Minibinder variants against Helicobacter FliW

The target is the flagellar biosynthesis protein FliW from an unclassified Helicobacter.

Target sequence: MIFEIVSPILGFEDIKVLELKKIDDFFVNITTNNGLSWTLVNPFVLRKYSFDIPLYAQILLDMQKDSSIEVYCMVVLQNPLEDSKVNFLAPLIFNMYNKKAIQVVFSSLDYPEFAKFQPLKEFVK

Starting binder sequence: MSKMEKIEKQLGEDLKRMLEEEGKSEDEAFDIAMEKMSKKAKGLSYSQIEGIVKTYLLAVVFKRLMQ

Computed backbone of the complex, before any changes:
Amino acid sequence: MIFEIVSPILGFEDIKVLELKKIDDFFVNITTNNGLSWTLVNPFVLRKYSFDIPLYAQILLDMQKDSSIEVYCMVVLQNPLEDSKVNFLAPLIFNMYNKKAIQVVFSSLDYPEFAKFQPLKEFVK
Amino acid sequence: MSKMEKIEKQLGEDLKRMLEEEGKSEDEAFDIAMEKMSKKAKGLSYSQIEGIVKTYLLAVVFKRLMQ
């Protein structure tokens, strides 16, 4: 499933297109138009997770009242993989209806329970 | 099912078997999977194949942690 990125991702401004592949209920892989691949995770199956989508992002995503959106967070892969970390402050938001995607970046002052590098194993029972 | 979908399904099954049944380390399983995928995955860069393999490997590792 192919998405257009509607605002530049910080540090990756040449990425315009993502291909999203769902691996299981937790993880997705995205491949980019410049030959990169990223690991993402569904934050809602890991923890309590909610935020207000900023108005600018709602406009760029062309969000409707009945828009179907999916949200995934970047995984920072580690060695060993069990030490991998999640960036909850910078989710990627996918409009599944029109195939637009954006990354939004939140301040930890507004969301003190989010961090850039939270261990995945923190959310294992 | 497309050719690539079949390759990725087999990748997930192979990684699970290597870690759970054959006692291989993450590094051993990664190296074996990279060699196989590099021969099979047309049109993908090495970095894309590496990312796909790492995502499937993480999925197996994480499910073991959840048990």

All structures and effects on binding described here are estimates from computational prediction, and none has been measured.

Following Thr55Phe, the binder is predicted to bind far more weakly than the starting design, which serves as the reference until a variant improves on it. Thr55, in the binder's third helix, sits against the target's strand residues Asn29 and Thr39 and hydrogen bonds to both. With phenylalanine there, no reliable binding position emerges. The ring has no hydroxyl and is probably too bulky for this close, polar site.

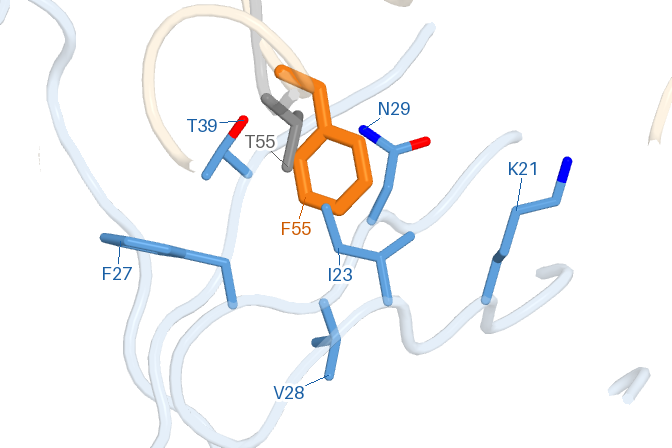
Thr55Phe near target Asn29 and Thr39, with the old side chain in gray, the new one in orange and target residues in blue. Throughout, dashed lines are the polar contacts of just the one model drawn; some don't hold up in repeat predictions, and the text doesn't count them.

The predicted effect of Glu8Asn + Glu26Gln + Ile52Val + Lys54Glu is that binding gets much weaker. In the reference, binder Glu8 forms a salt bridge with target Lys21, Glu26 contacts target Leu81, Lys54 lies against target Leu77, and Ile52 only grazes the target's strands. The variant cannot be placed with confidence. Losing the salt bridge or reversing the charge at 54 could contribute, but the effects cannot be separated.

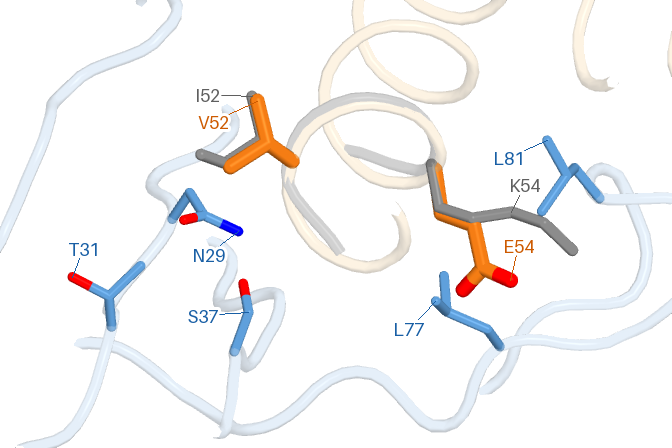
Lys54Glu and Ile52Val, superposed on the reference pose, near target Asn29, Thr31, Ser37, Leu77 and Leu81.

Computed against the reference, Glu8Leu + Lys40Glu + Gly43Asp + Met66Arg is strongly negative for binding. The binder docks differently. Leu8 cannot keep the salt bridge to target Lys21, and binder residue 66 leaves target Phe26 and Val124 to hydrogen bond with the backbone of Ser37. Binder positions 40 and 43 have no lasting contact before or after.

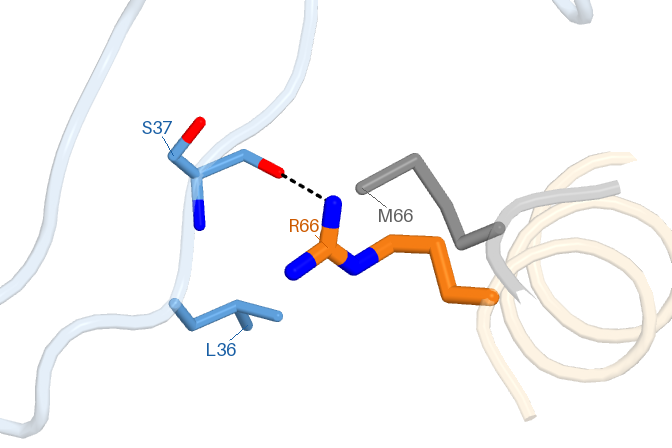
Met66Arg near target Leu36 and Ser37, with the reference binder superposed on the variant's pose.

With Glu26Gln alone, the binder is predicted to bind more strongly. This residue in the second helix still rests on target Leu81 and hydrogen bonds to its backbone, and it adds a hydrogen bond to target Glu82. The amide plausibly suits this spot because it removes a negative charge near an acidic residue and can donate a hydrogen bond to it. This variant becomes the reference.

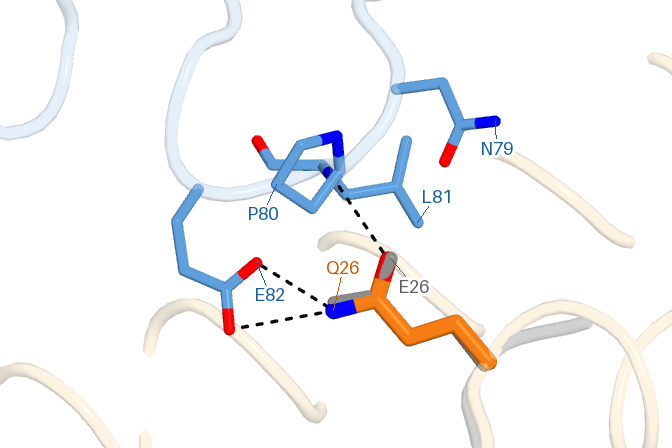
Glu26Gln beside target Asn79, Pro80, Leu81 and Glu82.

The expected effect of Glu8Leu + Gln26Glu + Ser38Lys + Met66Arg is that binding gets much weaker. The pose shifts, the binder loses its salt bridge to target Lys21, and its residue 26 leaves target Leu81 and Glu82. Arg66 again reaches the backbone of target Ser37, while position 38 stays out of contact. Both displaced variants share Glu8Leu and Met66Arg, which casts suspicion on those mutations without distinguishing between them.

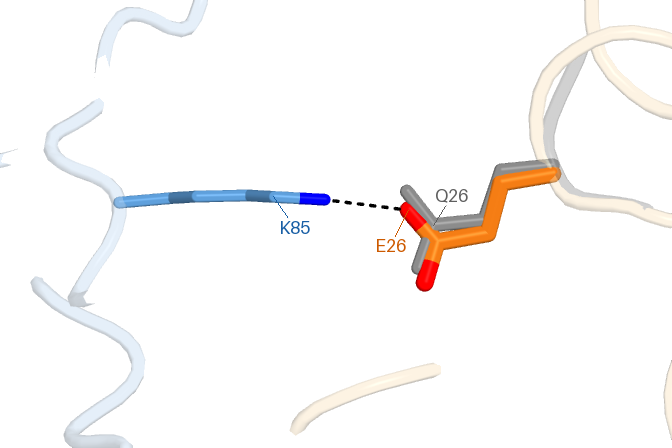
Gln26Glu near target Lys85, with the reference binder superposed on the variant's pose.

Compared with the reference, Arg64Lys is computed to be about neutral for binding. Although binder position 64 belongs to the helix that forms most of the interface, neither side chain keeps a contact with the target. The positive charge is also preserved, so little changes. The reference retains Arg64.

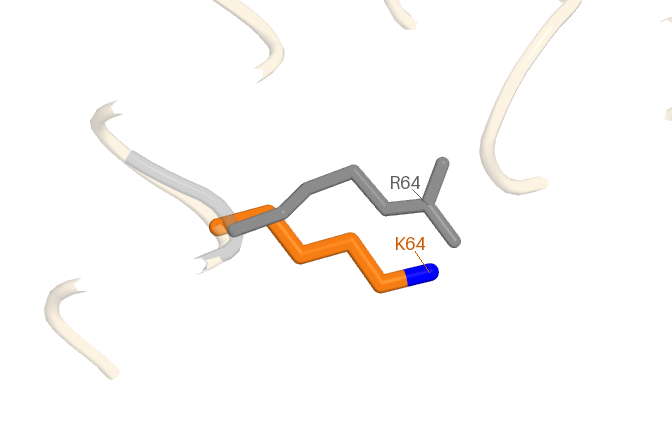
Arg64Lys, with no target residue close enough to be drawn.

Following Ala33Glu, the binder is predicted to bind about as strongly as before. Neither alanine nor glutamate at this position in the second helix engages the target, which probably explains why the added size and charge are tolerated. The mutation is not carried forward.

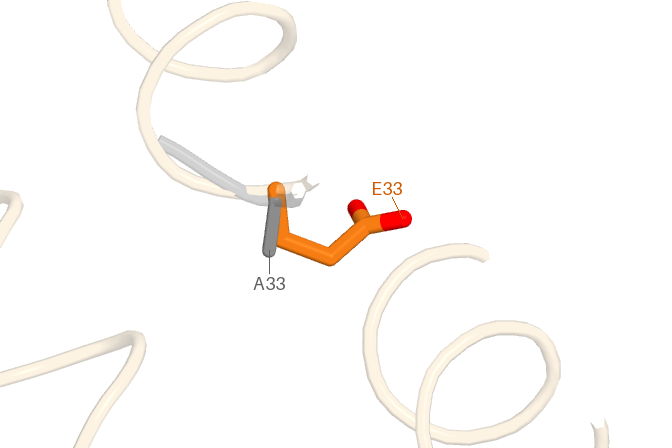
Ala33Glu, with no target residue within drawing distance.

The modelled effect of Leu65Glu is a large drop in binding. Leu65, near the end of the binder's third helix, lies against target Glu82 and Val124. Glutamate gives up that packing and puts a negative charge close to Glu82. Repulsion and the loss of nonpolar contact probably both count against it.

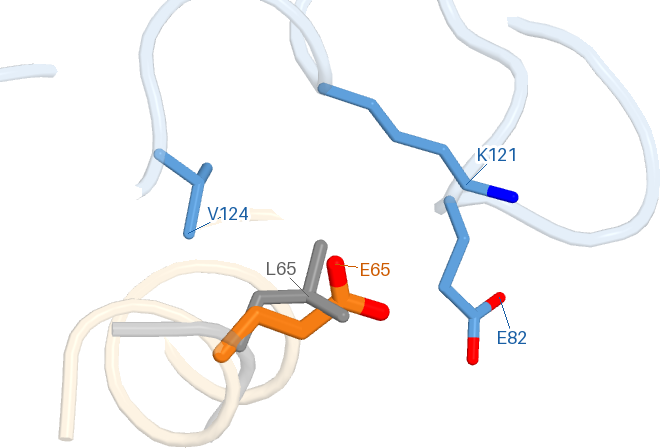
Leu65Glu among target Glu82, Lys121 and Val124.

Set against the reference, Glu8Gly is computed to be strongly unfavorable, and the binder's placement becomes uncertain. Glycine removes the salt bridge between the binder's first helix and target Lys21, and it may also loosen that helix. This single mutation shows that position 8 matters, and suggests that its replacement contributed to the earlier losses with asparagine and leucine.

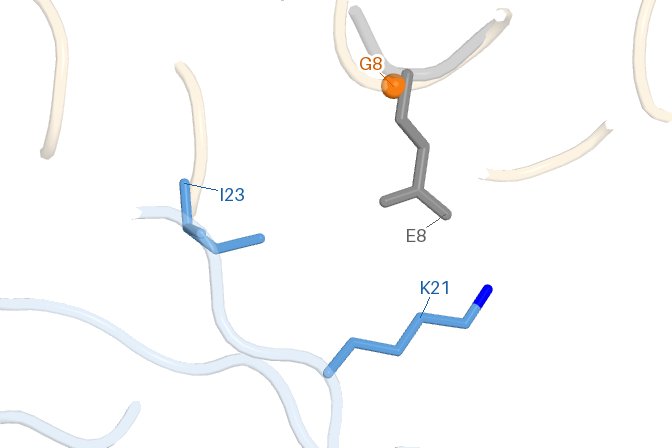
Glu8Gly, superposed on the reference pose, near target Lys21 and Ile23.

After Val61Tyr, the binder is predicted to bind more weakly. Val61 in the third helix touches target Leu81 and Glu82, whereas tyrosine touches only Glu82. Elsewhere, binder Gly51 loses its backbone hydrogen bond to target Asn29 and Leu65 leaves target Glu82, while Gln48 gains contacts with target Leu36 and Ser37. The larger ring seems to nudge the whole helix out of its fit.

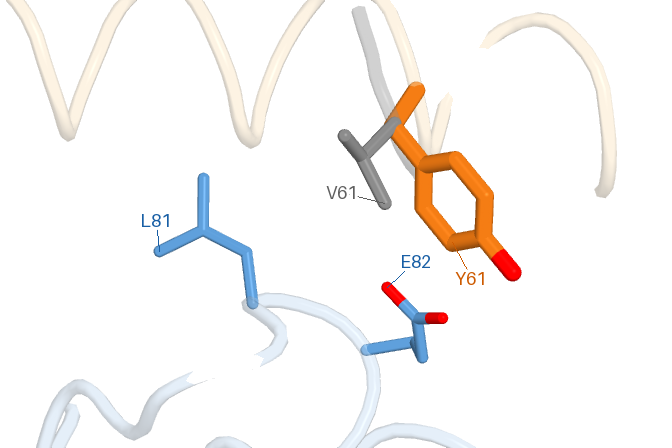
Val61Tyr beside target Leu81 and Glu82.

The effect of Thr55Leu + Leu57Val + Leu58Lys + Val61Arg is predicted to be far weaker binding, with no dependable pose. In the reference, binder Leu57, Leu58 and Val61 all meet target Leu81, and Leu58 also reaches target Phe27 and Leu120. The variant puts positive charges into this largely hydrophobic patch and removes the Thr55 hydroxyl that bonds to target Asn29 and Thr39. Either change could be damaging.

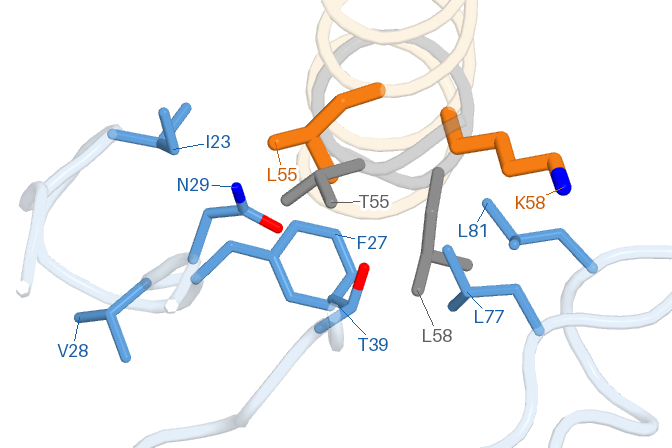
Thr55Leu and Leu58Lys near target Phe27, Asn29, Thr39, Leu77 and Leu81.

Computed against the reference, Met18Leu + Lys42Pro + Ser45Thr + Met66Arg is positive for binding. Binder Met66 touches only target Val124 in the reference, and Arg66 reaches Phe26 as well, presumably through its long aliphatic stem. Thr45 keeps serine's hydrogen bond to the backbone of target Gly35. Leu18 and Pro42 make no lasting contact, though proline may stiffen the binder's loop.

No one mutation can take the credit, but Arg66 is evidently compatible with the original pose when Glu8 is present. All four mutations pass into the new reference.

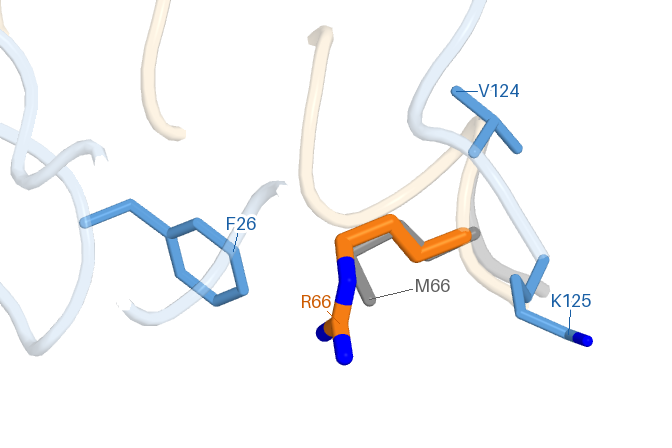
Met66Arg beside target Phe26, Val124 and Lys125.

Following Tyr56His, the binder is expected to bind more strongly. Both rings rest against target Ile23 from the third helix, so the contacts do not explain the gain. The smaller histidine may simply fit more easily beside this target loop. The variant becomes the reference.

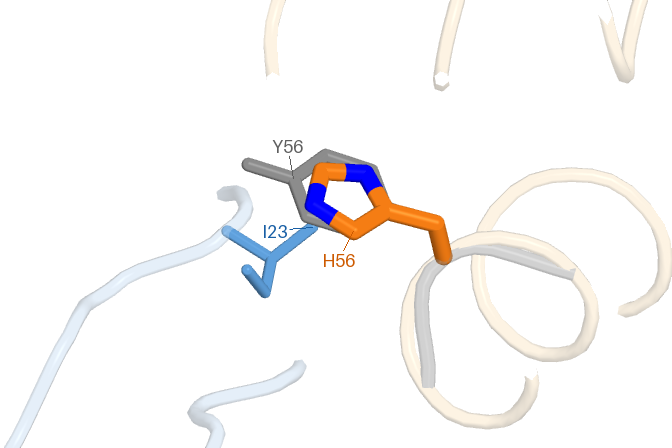
Tyr56His next to target Ile23.

The predicted effect of Asp27Gly + Gly51Ala + Leu58Val + Leu65His is that binding gets much weaker. Binder Ala51 touches target Ser37 but lacks glycine's backbone hydrogen bond to Asn29. Val58 picks up target Leu77 but no longer reaches Leu120, and His65 loses target Val124. Gly27 drops a marginal contact with target Asn79.

Binder Thr45 and Gln48 also lose their respective contacts with target Gly35 and Thr31, while Ala59 meets target Phe27. Added bulk at 51 and shorter reach at 58 may together reseat the helix.

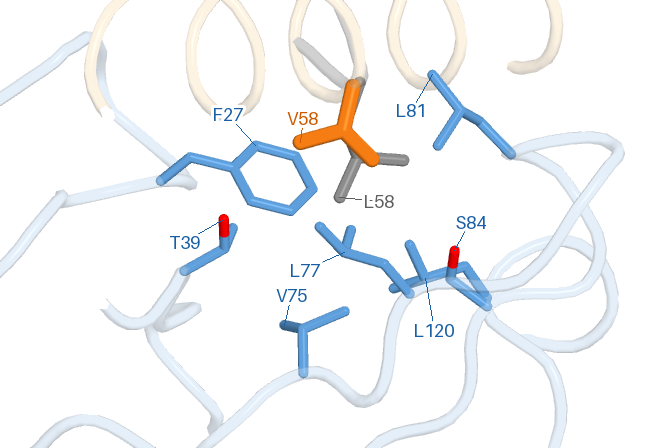
Leu58Val among target Phe27, Leu77, Leu81 and Leu120.

Relative to the reference, Gln26Glu + Lys40Gln + Thr45Ser + His56Tyr is computed to be negative for binding. Binder Glu26 keeps target Leu81 and adds Pro80, but loses the hydrogen bond to Glu82. Ser45 still bonds to the backbone of target Gly35 with less packing, Tyr56 stays on target Ile23, and Gln40 makes no stable contact. The result fits the earlier single mutations, since the changes at 26 and 56 each undo a predicted gain.

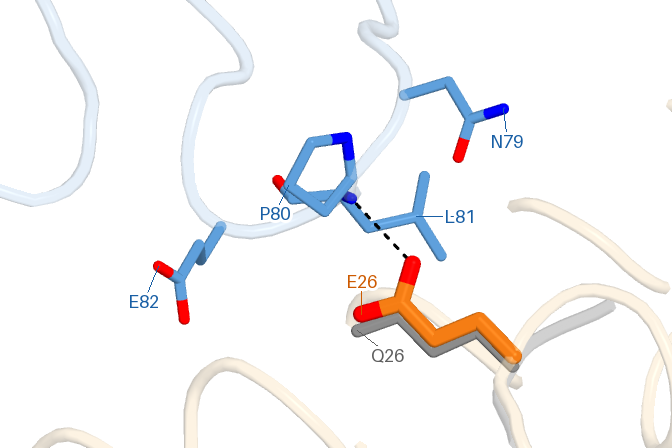
Gln26Glu near target Asn79, Pro80, Leu81 and Glu82.

With Glu8Asp + Thr45Trp + Phe62Tyr + Leu65Lys, the binder is predicted to bind more weakly. Its shorter Asp8 loses the salt bridge to target Lys21 and only brushes Ile23. Trp45 touches target Gly35 without the hydrogen bond, which binder Ser47 now supplies, and Val61 slips off target Leu81.

Binder Tyr62 keeps phenylalanine's hydrophobic contacts and adds a hydrogen bond to the backbone of target Phe123, while Lys65 retains target Glu82 and Val124. The loss may therefore come from positions 8 and 45, although no mutation here is isolated.

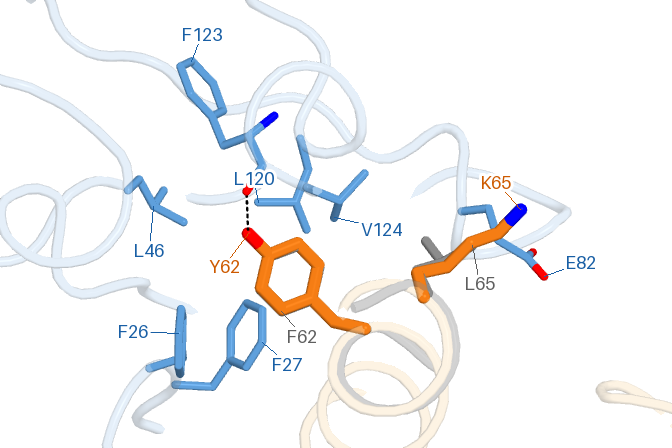
Phe62Tyr and Leu65Lys among target Phe26, Phe27, Leu46, Glu82, Leu120, Phe123 and Val124.

The effect of Gln48Tyr + Ile52Lys + Leu57Ile + Leu65Ala is predicted to be far weaker binding. Binder Gln48 lies along target Thr31, Gly35 and Leu36 and hydrogen bonds to the backbone of Thr32, whereas tyrosine keeps only Thr31. Lys52 trades contact with target Thr31 for hydrogen bonds to Asn29 and Ser37. Ile57 stays on target Leu81, and Ala65 no longer reaches target Glu82.

Binder Gln26 and Val61 also stop packing against target Leu81, and Gly51 loses its bond to target Asn29. The new hydrogen bonds, including one from binder Arg66 to the backbone of target Phe123, apparently cannot make up for the poorer fit.

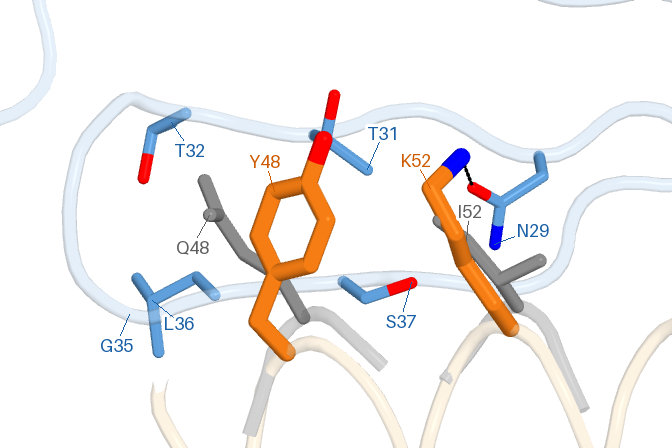
Gln48Tyr and Ile52Lys near target Asn29, Thr31, Thr32, Gly35, Leu36 and Ser37.

Computed against the reference, Phe62Asn is strongly negative for binding. Binder Phe62 fills a hydrophobic pocket formed by target Phe26, Phe27, Leu46, Leu120 and Val124. Asparagine keeps only Phe27, and binder Val61 loses target Leu81 too. A small polar side chain probably leaves the pocket underfilled, which marks the ring as a main anchor.

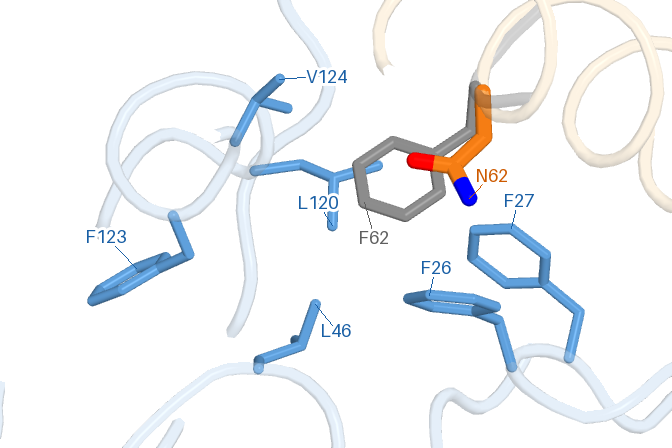
Phe62Asn among target Phe26, Phe27, Leu46, Leu120, Phe123 and Val124.

Following Leu58Pro + Ala59Val + Phe62Met + Arg66Lys, the binder is predicted to bind far more weakly and has no well-defined position on the target. Proline removes the leucine that meets target Phe27, Leu81 and Leu120, and is likely to distort the binder's third helix. Methionine replaces the anchoring ring, valine adds bulk close to target Ile23, Asp24 and Phe27, and lysine replaces the arginine lying on target Phe26 and Val124. Proline is a plausible main cause, but is not tested alone.

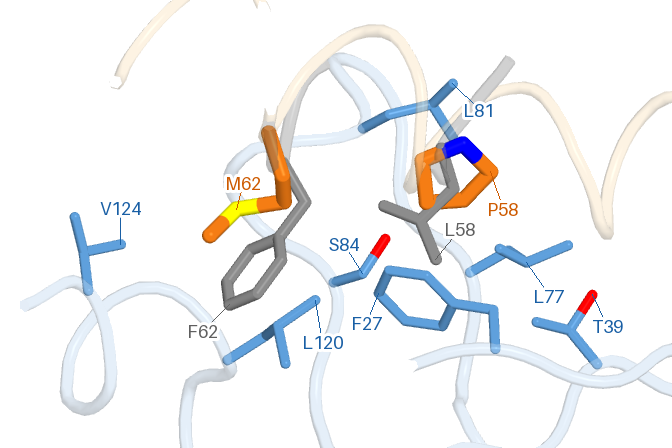
Phe62Met and Leu58Pro, superposed on the reference pose, near target Phe27, Leu81, Leu120 and Val124.

The best design overall carries Met18Leu + Glu26Gln + Lys42Pro + Ser45Thr + Tyr56His + Met66Arg. It is predicted to bind far more strongly than the starting design, with a confidently modelled interface.

Final binder sequence: MSKMEKIEKQLGEDLKRLLEEEGKSQDEAFDIAMEKMSKKAPGLTYSQIEGIVKTHLLAVVFKRLRQ

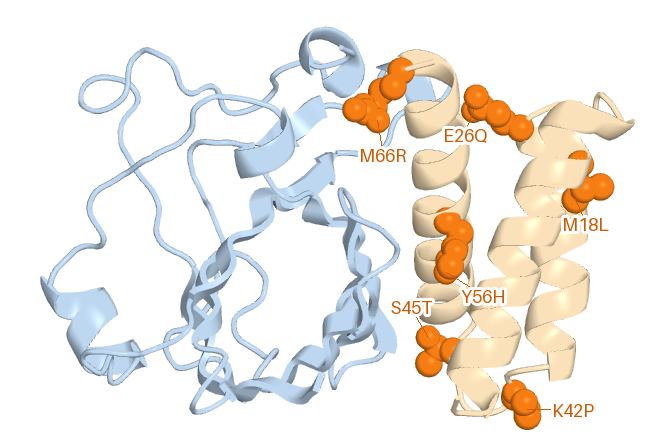
The final complex, with the target in pale blue, the binder in pale orange and the side chains that differ from the start as orange spheres.

For this target, the predictions favor a helix that presents a hydrophobic face to Phe26, Phe27, Leu46, Leu81, Leu120 and Val124. On the binder, that means a large aromatic residue at 62, leucines at 57, 58 and 65, and a compact valine at 61. Earlier in the same helix, they favor a close, polar fit against the target's strands, with Thr55 bonding to target Asn29 and Thr39. Gly51 and Gln48 support that fit, although they are changed only in combinations.

Around this core, the predictions favor binder Glu8 for its reach to target Lys21, a neutral Gln26 beside target Glu82, and histidine over tyrosine at 56. Thr45 and Arg66 belong to a favorable group whose individual contributions are unknown, and positions 33 and 64 tolerate the substitutions tried. The predictions disfavor acidic side chains near target Glu82, bulky rings at binder positions 55 and 61, a small polar residue at 62 and removal of the glutamate at 8. Charge or proline at 58 is probably also best avoided.